The target is the ribonuclease P protein component from Actinomycetes.

Target sequence: MLLPRVNRLRSSDEIREVVNKGKRISSKLATLHYLPAETNRFAIVVSKAVGGAVVRNQVKRRLRAVLSGQTTHSPSISGVVRVRPGANRMSYQQVDSQIVEILEQIR

Starting nanobody, with residues numbered sequentially along the chain: EVQLVESGGGLVQAGGSLRLFCAASGFTISDYWAAWLRQAPGKRREWVALIWSDGSIYYADSVKDRFTISRDNAKNTVSLQMNSLKPEDTAIYFCARIGTGRSNLWGQGTQVTVSS

Computed backbone of the complex, before any changes:
Amino acid sequence: MLLPRVNRLRSSDEIREVVNKGKRISSKLATLHYLPAETNRFAIVVSKAVGGAVVRNQVKRRLRAVLSGQTTHSPSISGVVRVRPGANRMSYQQVDSQIVEILEQIR
Amino acid sequence: EVQLVESGGGLVQAGGSLRLFCAASGFTISDYWAAWLRQAPGKRREWVALIWSDGSIYYADSVKDRFTISRDNAKNTVSLQMNSLKPEDTAIYFCARIGTGRSNLWGQGTQVTVSS
């Protein structure tokens, strides 16, 4: 299951604002930048350091699947997930666990 | 009962000032993220200012250096000092509690009208 369109942060201006003004939480998987929002919306940024285009798209698709389980997270945020190198070598369960741990630190 | 009640709105001339107040009851406001949002006619609701539970502050670019959010933990209130008001600041202003549980908590809003 993929992240619904209503839960996708798509505007480049909004993404830039979250990255520049938001709070940060880092893990082995990713750095999350976030600002409060009325509903949860996520963007996924995968750098070329993660791999070639096929690898990056696979990682992005996996993150969208994991984040689809987090659309009711509280507090609601606009979040930018900047994926770190090595994410392509993690299992679905490892990625899910890391995302849950990151989101639980939001306070 | 858990609620937020806004006050302090009104009509003011451009260049003037207003102070909005938001009283929280039934919970401790400093345990949450508190925010002011506003909605002008025909426009989407937009974030104006936020105070995080740790006291960090965010402002929208459109109000930065003119508006000041503050929290009074003893009175359990959040306020918004609005200086150098412009006609484009005309809107309904909402106080919000963000986080913990299912949905954000909203006040009913207070109208601010800035005449030229």
């Amino acid at each position: 299951m993929l992240l619904p369109r209503v839960n996708r942060l798509r505007s480049s201006d909004e993404i830039r604002e979250v990255v520049n003004k938001g709070k940060r939480i880092s893990s082995k998987l990713a750095t999350l930048h976030y600002l409060p929002a009325e509903t949860n919306r996520f963007a996924i940024v995968v750098s070329k350091a993660v791999g070639g285009a096929v690898v990056r798209n696979q990682v992005k698709r996996r993150l969208r699947a994991v984040l689809s389980g987090q659309t009711t997270h509280s507090p609601s945020i606009s979040g930018v997930v900047r994926v770190r190198p090595g994410a392509n070598r993690m299992s679905y369960q490892q990625v899910d666990s890391q995302i849950v741990e990151i989101l639980e630190q939001i306070r | 009962e858990v609620q937020l009640v806004e006050s302090g709105g009104g009509l003011v001339q451009a260049g003037g000032s207003l102070r909005l107040f938001c009283a929280a009851s039934g919970f401790t406001i400093s345990d949450y993220w508190a925010a002011w949002l506003r909605q002008a006619p025909g426009k989407r609701r937009e974030w104006v200012a936020l105070i995080w539970s740790d006291g960090s502050i965010y402002y929208a670019d459109s109000v930065k250096d003119r508006f000041t959010i503050s929290r009074d933990n003893a009175k359990n209130t959040v306020s918004l000092q609005m200086n150098s008001l412009k006609p484009e600041d005309t809107a309904i202003y909402f106080c919000a509690r963000i986080g913990t549980g299912r949905s954000n908590l909203w006040g009913q809003g207070t109208q601010v009208t800035v005449s030229s």

Every structure and effect below is computed: a structure prediction model's judgement of the interface, not a laboratory measurement, decides whether a replacement counts as better or worse.

## Trial 1: threonine 100 to arginine

Replacing threonine 100 with arginine, in CDR3, gives a better predicted binder than the starting design, and the arginine is carried forward. The threonine only grazes the target's Ser74, Pro75 and Arg107. The arginine side chain hydrogen-bonds to the backbone of target residues His73, Leu103, Glu104 and Ile106 and lies against Ser74 and Pro75, although the backbone hydrogen bond from the binder's Gly101 to Ser74 is lost. A long, polar, charged side chain probably suits this stretch of exposed target backbone better than a short one.

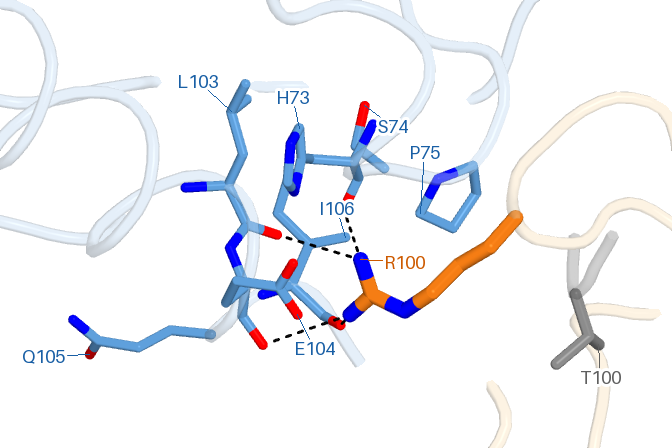
Threonine 100 (gray) to arginine (orange), with target residues His73, Ser74, Pro75, Leu103, Glu104 and Ile106 in blue. Throughout, dashed lines are the polar contacts of just the one model drawn; some don't hold up in repeat predictions, and the text doesn't count them.

## Trial 2: asparagine 104 to aspartate

With asparagine 104 to aspartate, also in CDR3, the design ranks worse, and the incumbent stays. The asparagine brushes the target's Ala37, Glu38 and Ser76; the aspartate keeps no steady contact. Binder residues Gly99 and Gly101 gain backbone hydrogen bonds to Ser74, but Arg100 loses its bond to the backbone of His73 and Trp33 loses its contact with Ile77. A likely reason is repulsion between the new negative charge and the target's Glu38.

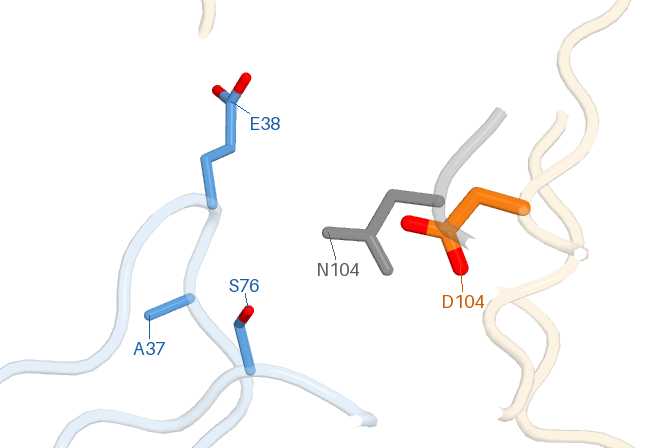
Asparagine 104 to aspartate, with target residues Ala37, Glu38 and Ser76.

## Trial 3: isoleucine 98 to glutamine

The replacement of isoleucine 98 by glutamine, in CDR3, is predicted to be strongly deleterious, and it is dropped. In the incumbent, the isoleucine lightly touches the target's Pro75 and Ser76. With glutamine, the model no longer places the binder with confidence, so no new contacts can be read. The position may favor a greasy side chain over a polar one, though such slight contacts hardly account for so large a loss.

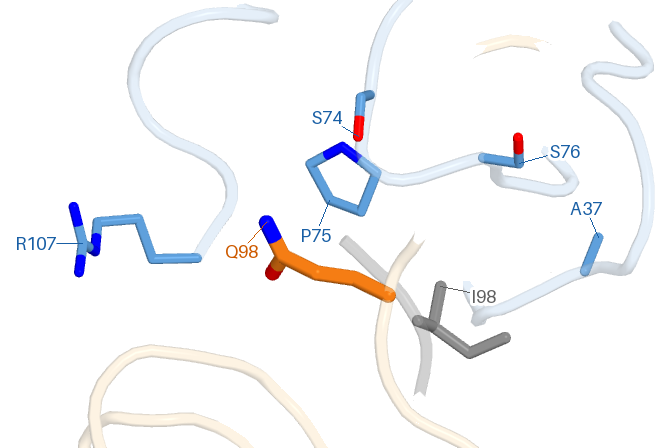
Isoleucine 98 to glutamine, with target residues Ser74, Pro75, Ser76 and Arg107.

## Trial 4: serine 53 to glutamate, serine 56 to asparagine

Together, serine 53 to glutamate and serine 56 to asparagine, both in CDR2, are predicted to impair binding severely; the incumbent is kept. Serine 53 grazes the target's Arg107, and serine 56 hydrogen-bonds to Lys23. The altered binder has no reliable predicted placement. The contacts do not explain this: glutamate might be expected to suit Arg107, and asparagine can still hydrogen-bond. Nor can the two replacements be told apart.

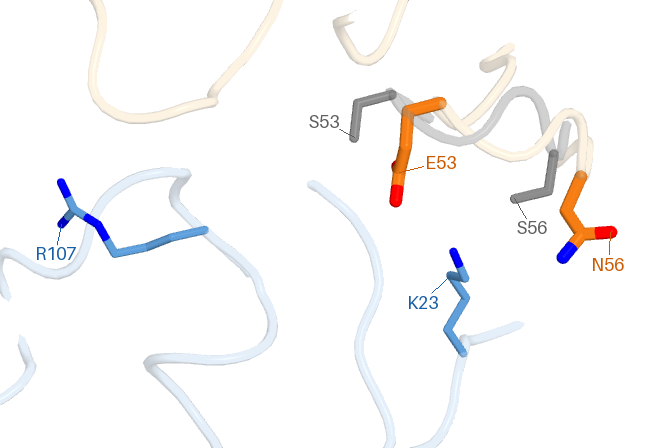
Serine 53 to glutamate and serine 56 to asparagine, with target residues Lys23 and Arg107.

## Trial 5: arginine 100 to leucine, glycine 101 to alanine

The CDR3 pair arginine 100 to leucine and glycine 101 to alanine ranks far worse and is not carried forward. Arginine 100 holds the backbone of target residues His73, Leu103, Glu104 and Ile106, while glycine 101 just reaches Thr72 and Ser74. The model finds no dependable position for the new binder. Leucine cannot make the arginine's side-chain hydrogen bonds, which plausibly contributes, but the alanine may share the blame.

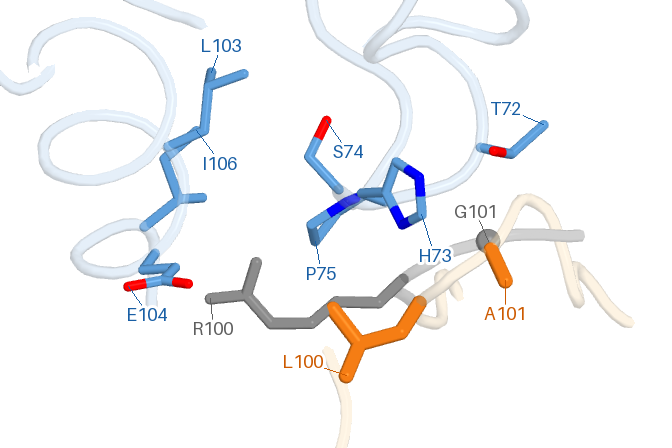
Arginine 100 to leucine and glycine 101 to alanine, with target residues Thr72, His73, Ser74, Leu103, Glu104 and Ile106.

## Trial 6: serine 53 to threonine, tyrosine 59 to aspartate

Serine 53 to threonine and tyrosine 59 to aspartate, both in CDR2, together make a better predicted binder, which becomes the incumbent. Threonine 53 grazes the target's Arg107 just as the serine does. Tyrosine 59 merely touches Lys21, whereas aspartate 59 makes a hydrogen bond to that lysine through its own backbone. A negative charge in the neighborhood of a basic residue may also help, but the trial does not separate the two replacements.

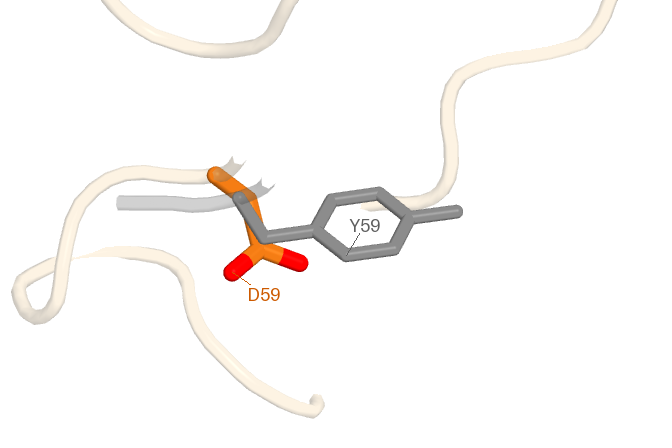
Tyrosine 59 to aspartate, with no target residue close enough to be drawn.

## Trial 7: tryptophan 52 to tyrosine

Tryptophan 52 to tyrosine, in CDR2, is predicted to be neutral, so the incumbent keeps its tryptophan. The tryptophan lies against the target's Lys23, Tyr34, Leu35 and Pro36; the tyrosine keeps only Lys23. The binder's Tyr58 now reaches Pro36, while Asn104 gives up its hydrogen bond to Ser76. Both side chains are aromatic, which may be what matters most here.

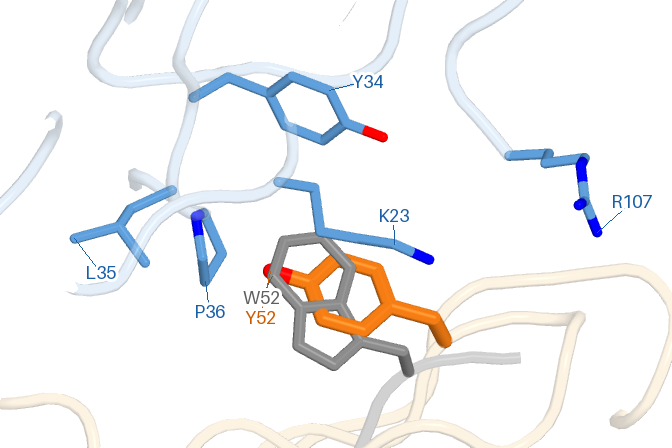
Tryptophan 52 to tyrosine, with target residues Lys23, Tyr34, Leu35, Pro36 and Arg107.

## Trial 8: leucine 50 to aspartate, tyrosine 58 to phenylalanine

The predicted effect of leucine 50 to aspartate with tyrosine 58 to phenylalanine, both in CDR2, is strongly negative, and neither is kept. Leucine 50 sits against the target's Pro36. Tyrosine 58 hydrogen-bonds to Glu17 and lies along Lys21 and Leu35. No trustworthy pose remains after the change. A charged aspartate is a poor match for a nonpolar proline, and phenylalanine lacks the hydroxyl needed to bond with Glu17; either could be the cause.

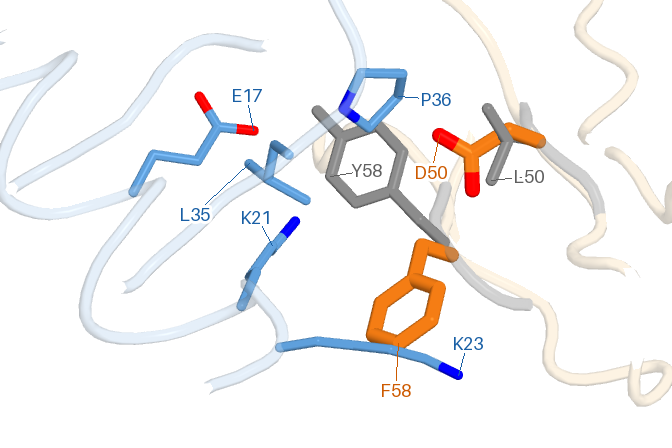
Tyrosine 58 to phenylalanine and leucine 50 to aspartate, laid onto the earlier design's pose, with target residues Glu17, Lys21, Leu35 and Pro36.

## Trial 9: tryptophan 33 to leucine, tryptophan 52 to tyrosine, glycine 101 to glutamine

Tryptophan 33 to leucine, tryptophan 52 to tyrosine and glycine 101 to glutamine make a far poorer predicted binder, and the incumbent stands. Tryptophan 33, in CDR1, covers the target's Tyr34, Pro36, Pro75, Ile77, Ile106 and Arg107, and its side chain also hydrogen-bonds to the backbone of Arg107. The new binder cannot be placed confidently. Since tyrosine 52 is neutral alone, suspicion falls on the other two replacements, perhaps chiefly on losing the large aromatic side chain at 33.

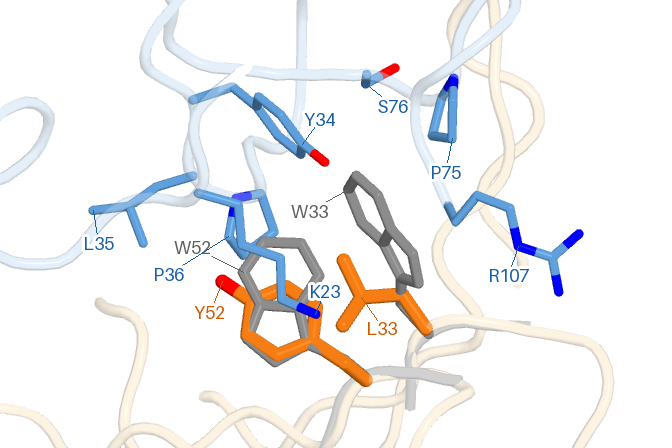
Tryptophan 33 to leucine and tryptophan 52 to tyrosine, laid onto the earlier design's pose, with target residues Lys23, Tyr34, Pro36, Pro75 and Arg107.

## Trial 10: tryptophan 52 to tyrosine, arginine 100 to threonine, asparagine 104 to isoleucine

Tryptophan 52 to tyrosine, arginine 100 to threonine and asparagine 104 to isoleucine leave the prediction about level, and the incumbent is unchanged. Tyrosine 52 again keeps only the target's Lys23. Threonine 100 loses the arginine's hydrogen bonds to the target backbone but rests on His73 and Ser74. Isoleucine 104 exchanges a hydrogen bond to Ser76 for contact with Glu38. Gains and losses may offset one another; the contacts do not show how.

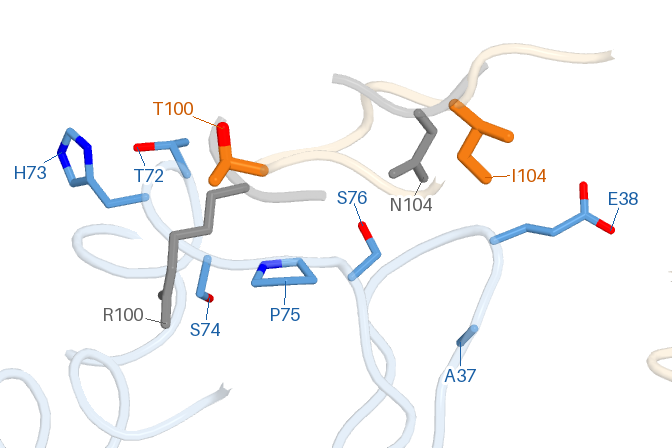
Arginine 100 to threonine and asparagine 104 to isoleucine, with target residues Glu38, His73, Ser74, Pro75 and Ser76.

## Trial 11: leucine 50 to valine, aspartate 54 to tyrosine, serine 56 to alanine

With leucine 50 to valine, aspartate 54 to tyrosine and serine 56 to alanine, all in CDR2, the design ranks worse and is set aside. Valine 50 still meets the target's Pro36. Aspartate 54 forms a salt bridge with Lys23; tyrosine 54 replaces it with a hydrogen bond and also touches Arg107. Alanine 56 loses the serine's hydrogen bond to Lys23. Elsewhere, the binder's Asp59 loses its backbone bond to Lys21. Weaker charge pairing at Lys23 is a plausible reason, though the three replacements are not separated.

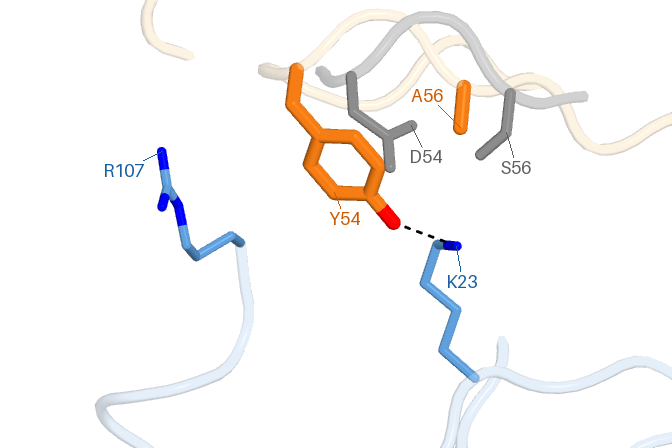
Aspartate 54 to tyrosine and serine 56 to alanine, with target residues Lys23 and Arg107.

## Trial 12: leucine 50 to asparagine, isoleucine 98 to arginine

Leucine 50 to asparagine and isoleucine 98 to arginine are together predicted to impair binding, and the incumbent remains. Asparagine 50 still touches the target's Pro36, and arginine 98 gains hydrogen bonds to His73 and to the backbone of Pro75. Yet the whole pose shifts: the binder's Trp33 loses Tyr34 and its bond to the backbone of Arg107, and Arg45 loses its salt bridge with Glu38. The new contacts seem not to repay those losses, whichever replacement causes the shift.

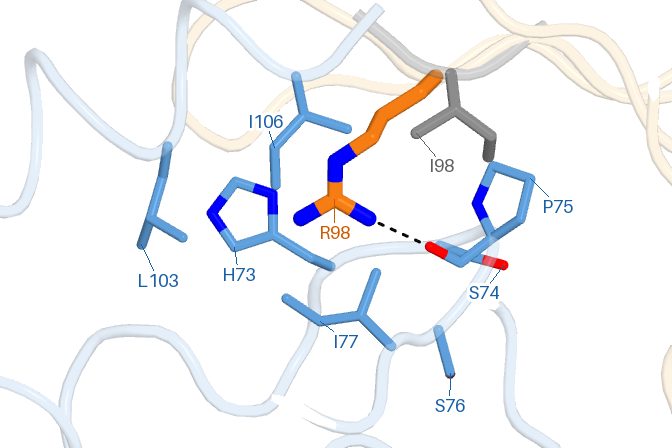
Isoleucine 98 to arginine, with the old binder laid onto the new pose and target residues His73, Pro75, Ser76 and Ile106.

## Trial 13: tryptophan 52 to tyrosine, asparagine 104 to isoleucine

The pair tryptophan 52 to tyrosine and asparagine 104 to isoleucine makes no real difference to predicted binding, so it is not carried forward. Tyrosine 52 touches the target's Lys23, and isoleucine 104 lies against Glu38 instead of bonding to Ser76. The binder's Arg100 loses its bonds to the backbone of His73, Leu103 and Glu104, while Gly101 gains a backbone bond to Ser74 and Ile98 settles on Pro75. These opposing changes may roughly cancel.

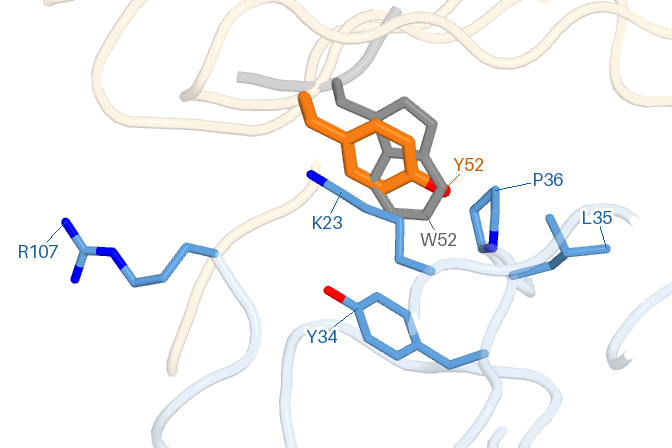
Tryptophan 52 to tyrosine, with target residues Lys23, Tyr34, Leu35, Pro36 and Arg107.

## Trial 14: arginine 100 to leucine, arginine 102 to glycine

Arginine 100 to leucine with arginine 102 to glycine, both in CDR3, gives a poorer predicted binder, and the incumbent holds. Leucine 100 still lies on the target's Ser74 and Pro75 but makes none of the arginine's hydrogen bonds to the target backbone. Arginine 102 has no steady contact, whereas glycine 102 forms a backbone hydrogen bond to Ser76. The nonpolar leucine, unable to hydrogen-bond through its side chain, is the likelier culprit, though this trial alone does not prove it.

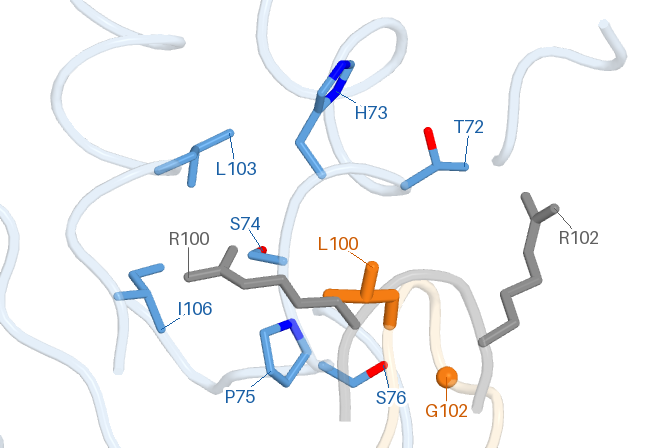
Arginine 100 to leucine and arginine 102 to glycine, with target residues His73, Ser74, Pro75, Ser76, Leu103 and Ile106.

## Trial 15: tryptophan 52 to tyrosine, arginine 102 to glycine, asparagine 104 to isoleucine

Tryptophan 52 to tyrosine, arginine 102 to glycine and asparagine 104 to isoleucine are together predicted to improve binding, and all three enter the incumbent. Tyrosine 52 touches the target's Lys23 and Arg107, glycine 102 grazes Ser74 and Ser76, and isoleucine 104 rests against Glu38. Arg100 keeps its bonds to the backbone of His73 and Ile106 but loses those to Leu103 and Glu104. The same set without glycine 102 is neutral, so the glycine appears to make the difference in this setting, perhaps by removing a positive charge that has no partner.

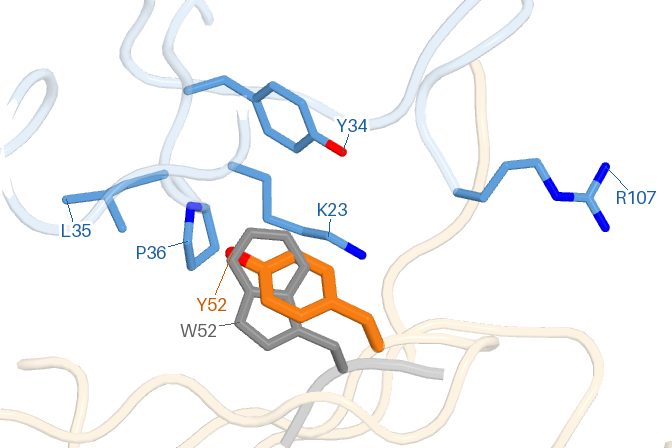
Tryptophan 52 to tyrosine, with target residues Lys23, Tyr34, Leu35, Pro36 and Arg107.

## Trial 16: leucine 50 to phenylalanine, aspartate 54 to proline, glycine 99 to asparagine

Leucine 50 to phenylalanine, aspartate 54 to proline and glycine 99 to asparagine rank far worse as a set, and none is kept. Phenylalanine 50 touches the target's Leu35 as well as Pro36, and asparagine 99 still only skims Ser74, Pro75 and Ser76. Proline 54 meets Arg107 but cannot form the aspartate's salt bridge with Lys23. That lost charge pair is a reasonable suspect, but the set does not isolate it.

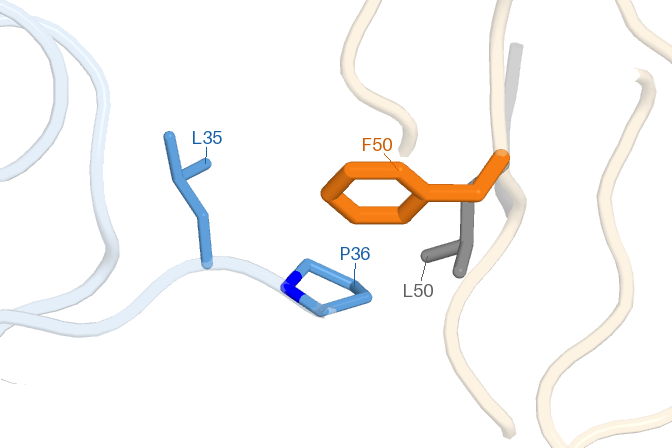
Leucine 50 to phenylalanine, with target residues Leu35 and Pro36.

## Trial 17: tyrosine 52 to leucine

Tyrosine 52 to leucine, a single replacement in CDR2, is predicted to be highly deleterious, and the tyrosine stays. Leucine 52 keeps the target's Lys23 but loses Arg107. Elsewhere, the binder's Trp33 loses Ile77, Trp47 loses Pro36, and Arg45 loses its salt bridge with Glu38. Leucine has no aromatic ring to set against the positively charged Lys23, which may be why it fails where tryptophan and tyrosine both serve.

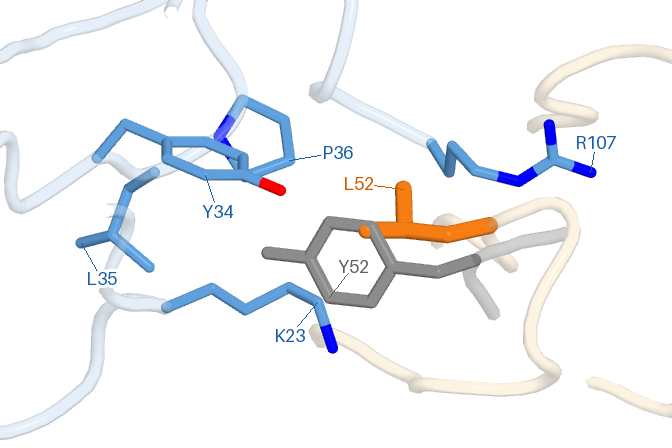
Tyrosine 52 to leucine, with target residues Lys23, Tyr34, Leu35, Pro36 and Arg107.

## The best design

The best predicted binder is the incumbent from trial 15, which ranks far better than the starting design. It carries tyrosine 52, threonine 53, aspartate 59, arginine 100, glycine 102 and isoleucine 104.

Best design: EVQLVESGGGLVQAGGSLRLFCAASGFTISDYWAAWLRQAPGKRREWVALIYTDGSIYDADSVKDRFTISRDNAKNTVSLQMNSLKPEDTAIYFCARIGRGGSILWGQGTQVTVSS

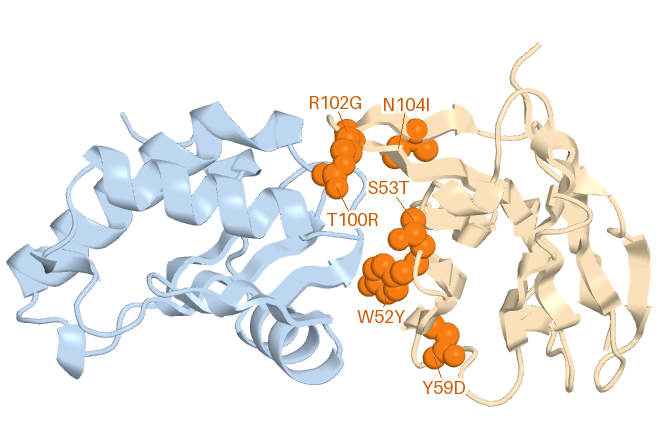
The whole final complex, target pale blue and binder pale orange, with side chains that differ from the start as orange spheres.

## What this target wants from a binder

The predictions favor a nonpolar and aromatic center ringed by matched charges. Trp33 in the binder spans the target's Tyr34, Pro36, Pro75, Ile77, Ile106 and Arg107, and is best left large and aromatic, although its loss is tried only alongside other replacements. Position 52 needs an aromatic side chain: tryptophan and tyrosine are nearly equivalent, and leucine is not. Leucine 50, against Pro36, is best kept; aspartate, asparagine, valine and phenylalanine all appear in poorer sets, though never alone.

The target's Lys21 and Lys23 call for acidic partners, supplied by the binder's Asp61 and Asp54. Sets that remove Asp54 rank worse, and aspartate 59 arrives with an improvement it shares with threonine 53. The target's Glu38 calls for the opposite: Arg45 pairs with it, and an acid at position 104 is best avoided, while asparagine or isoleucine is acceptable there.

In CDR3, arginine at 100 suits the exposed target backbone around His73 and Ile106. Leucine there appears only in poorer sets, while threonine is tolerated in one combination. Isoleucine 98 is best kept, since glutamine is costly and arginine appears in a poorer set. Glycine at 102 looks favorable alongside arginine 100, but it does not rescue leucine 100.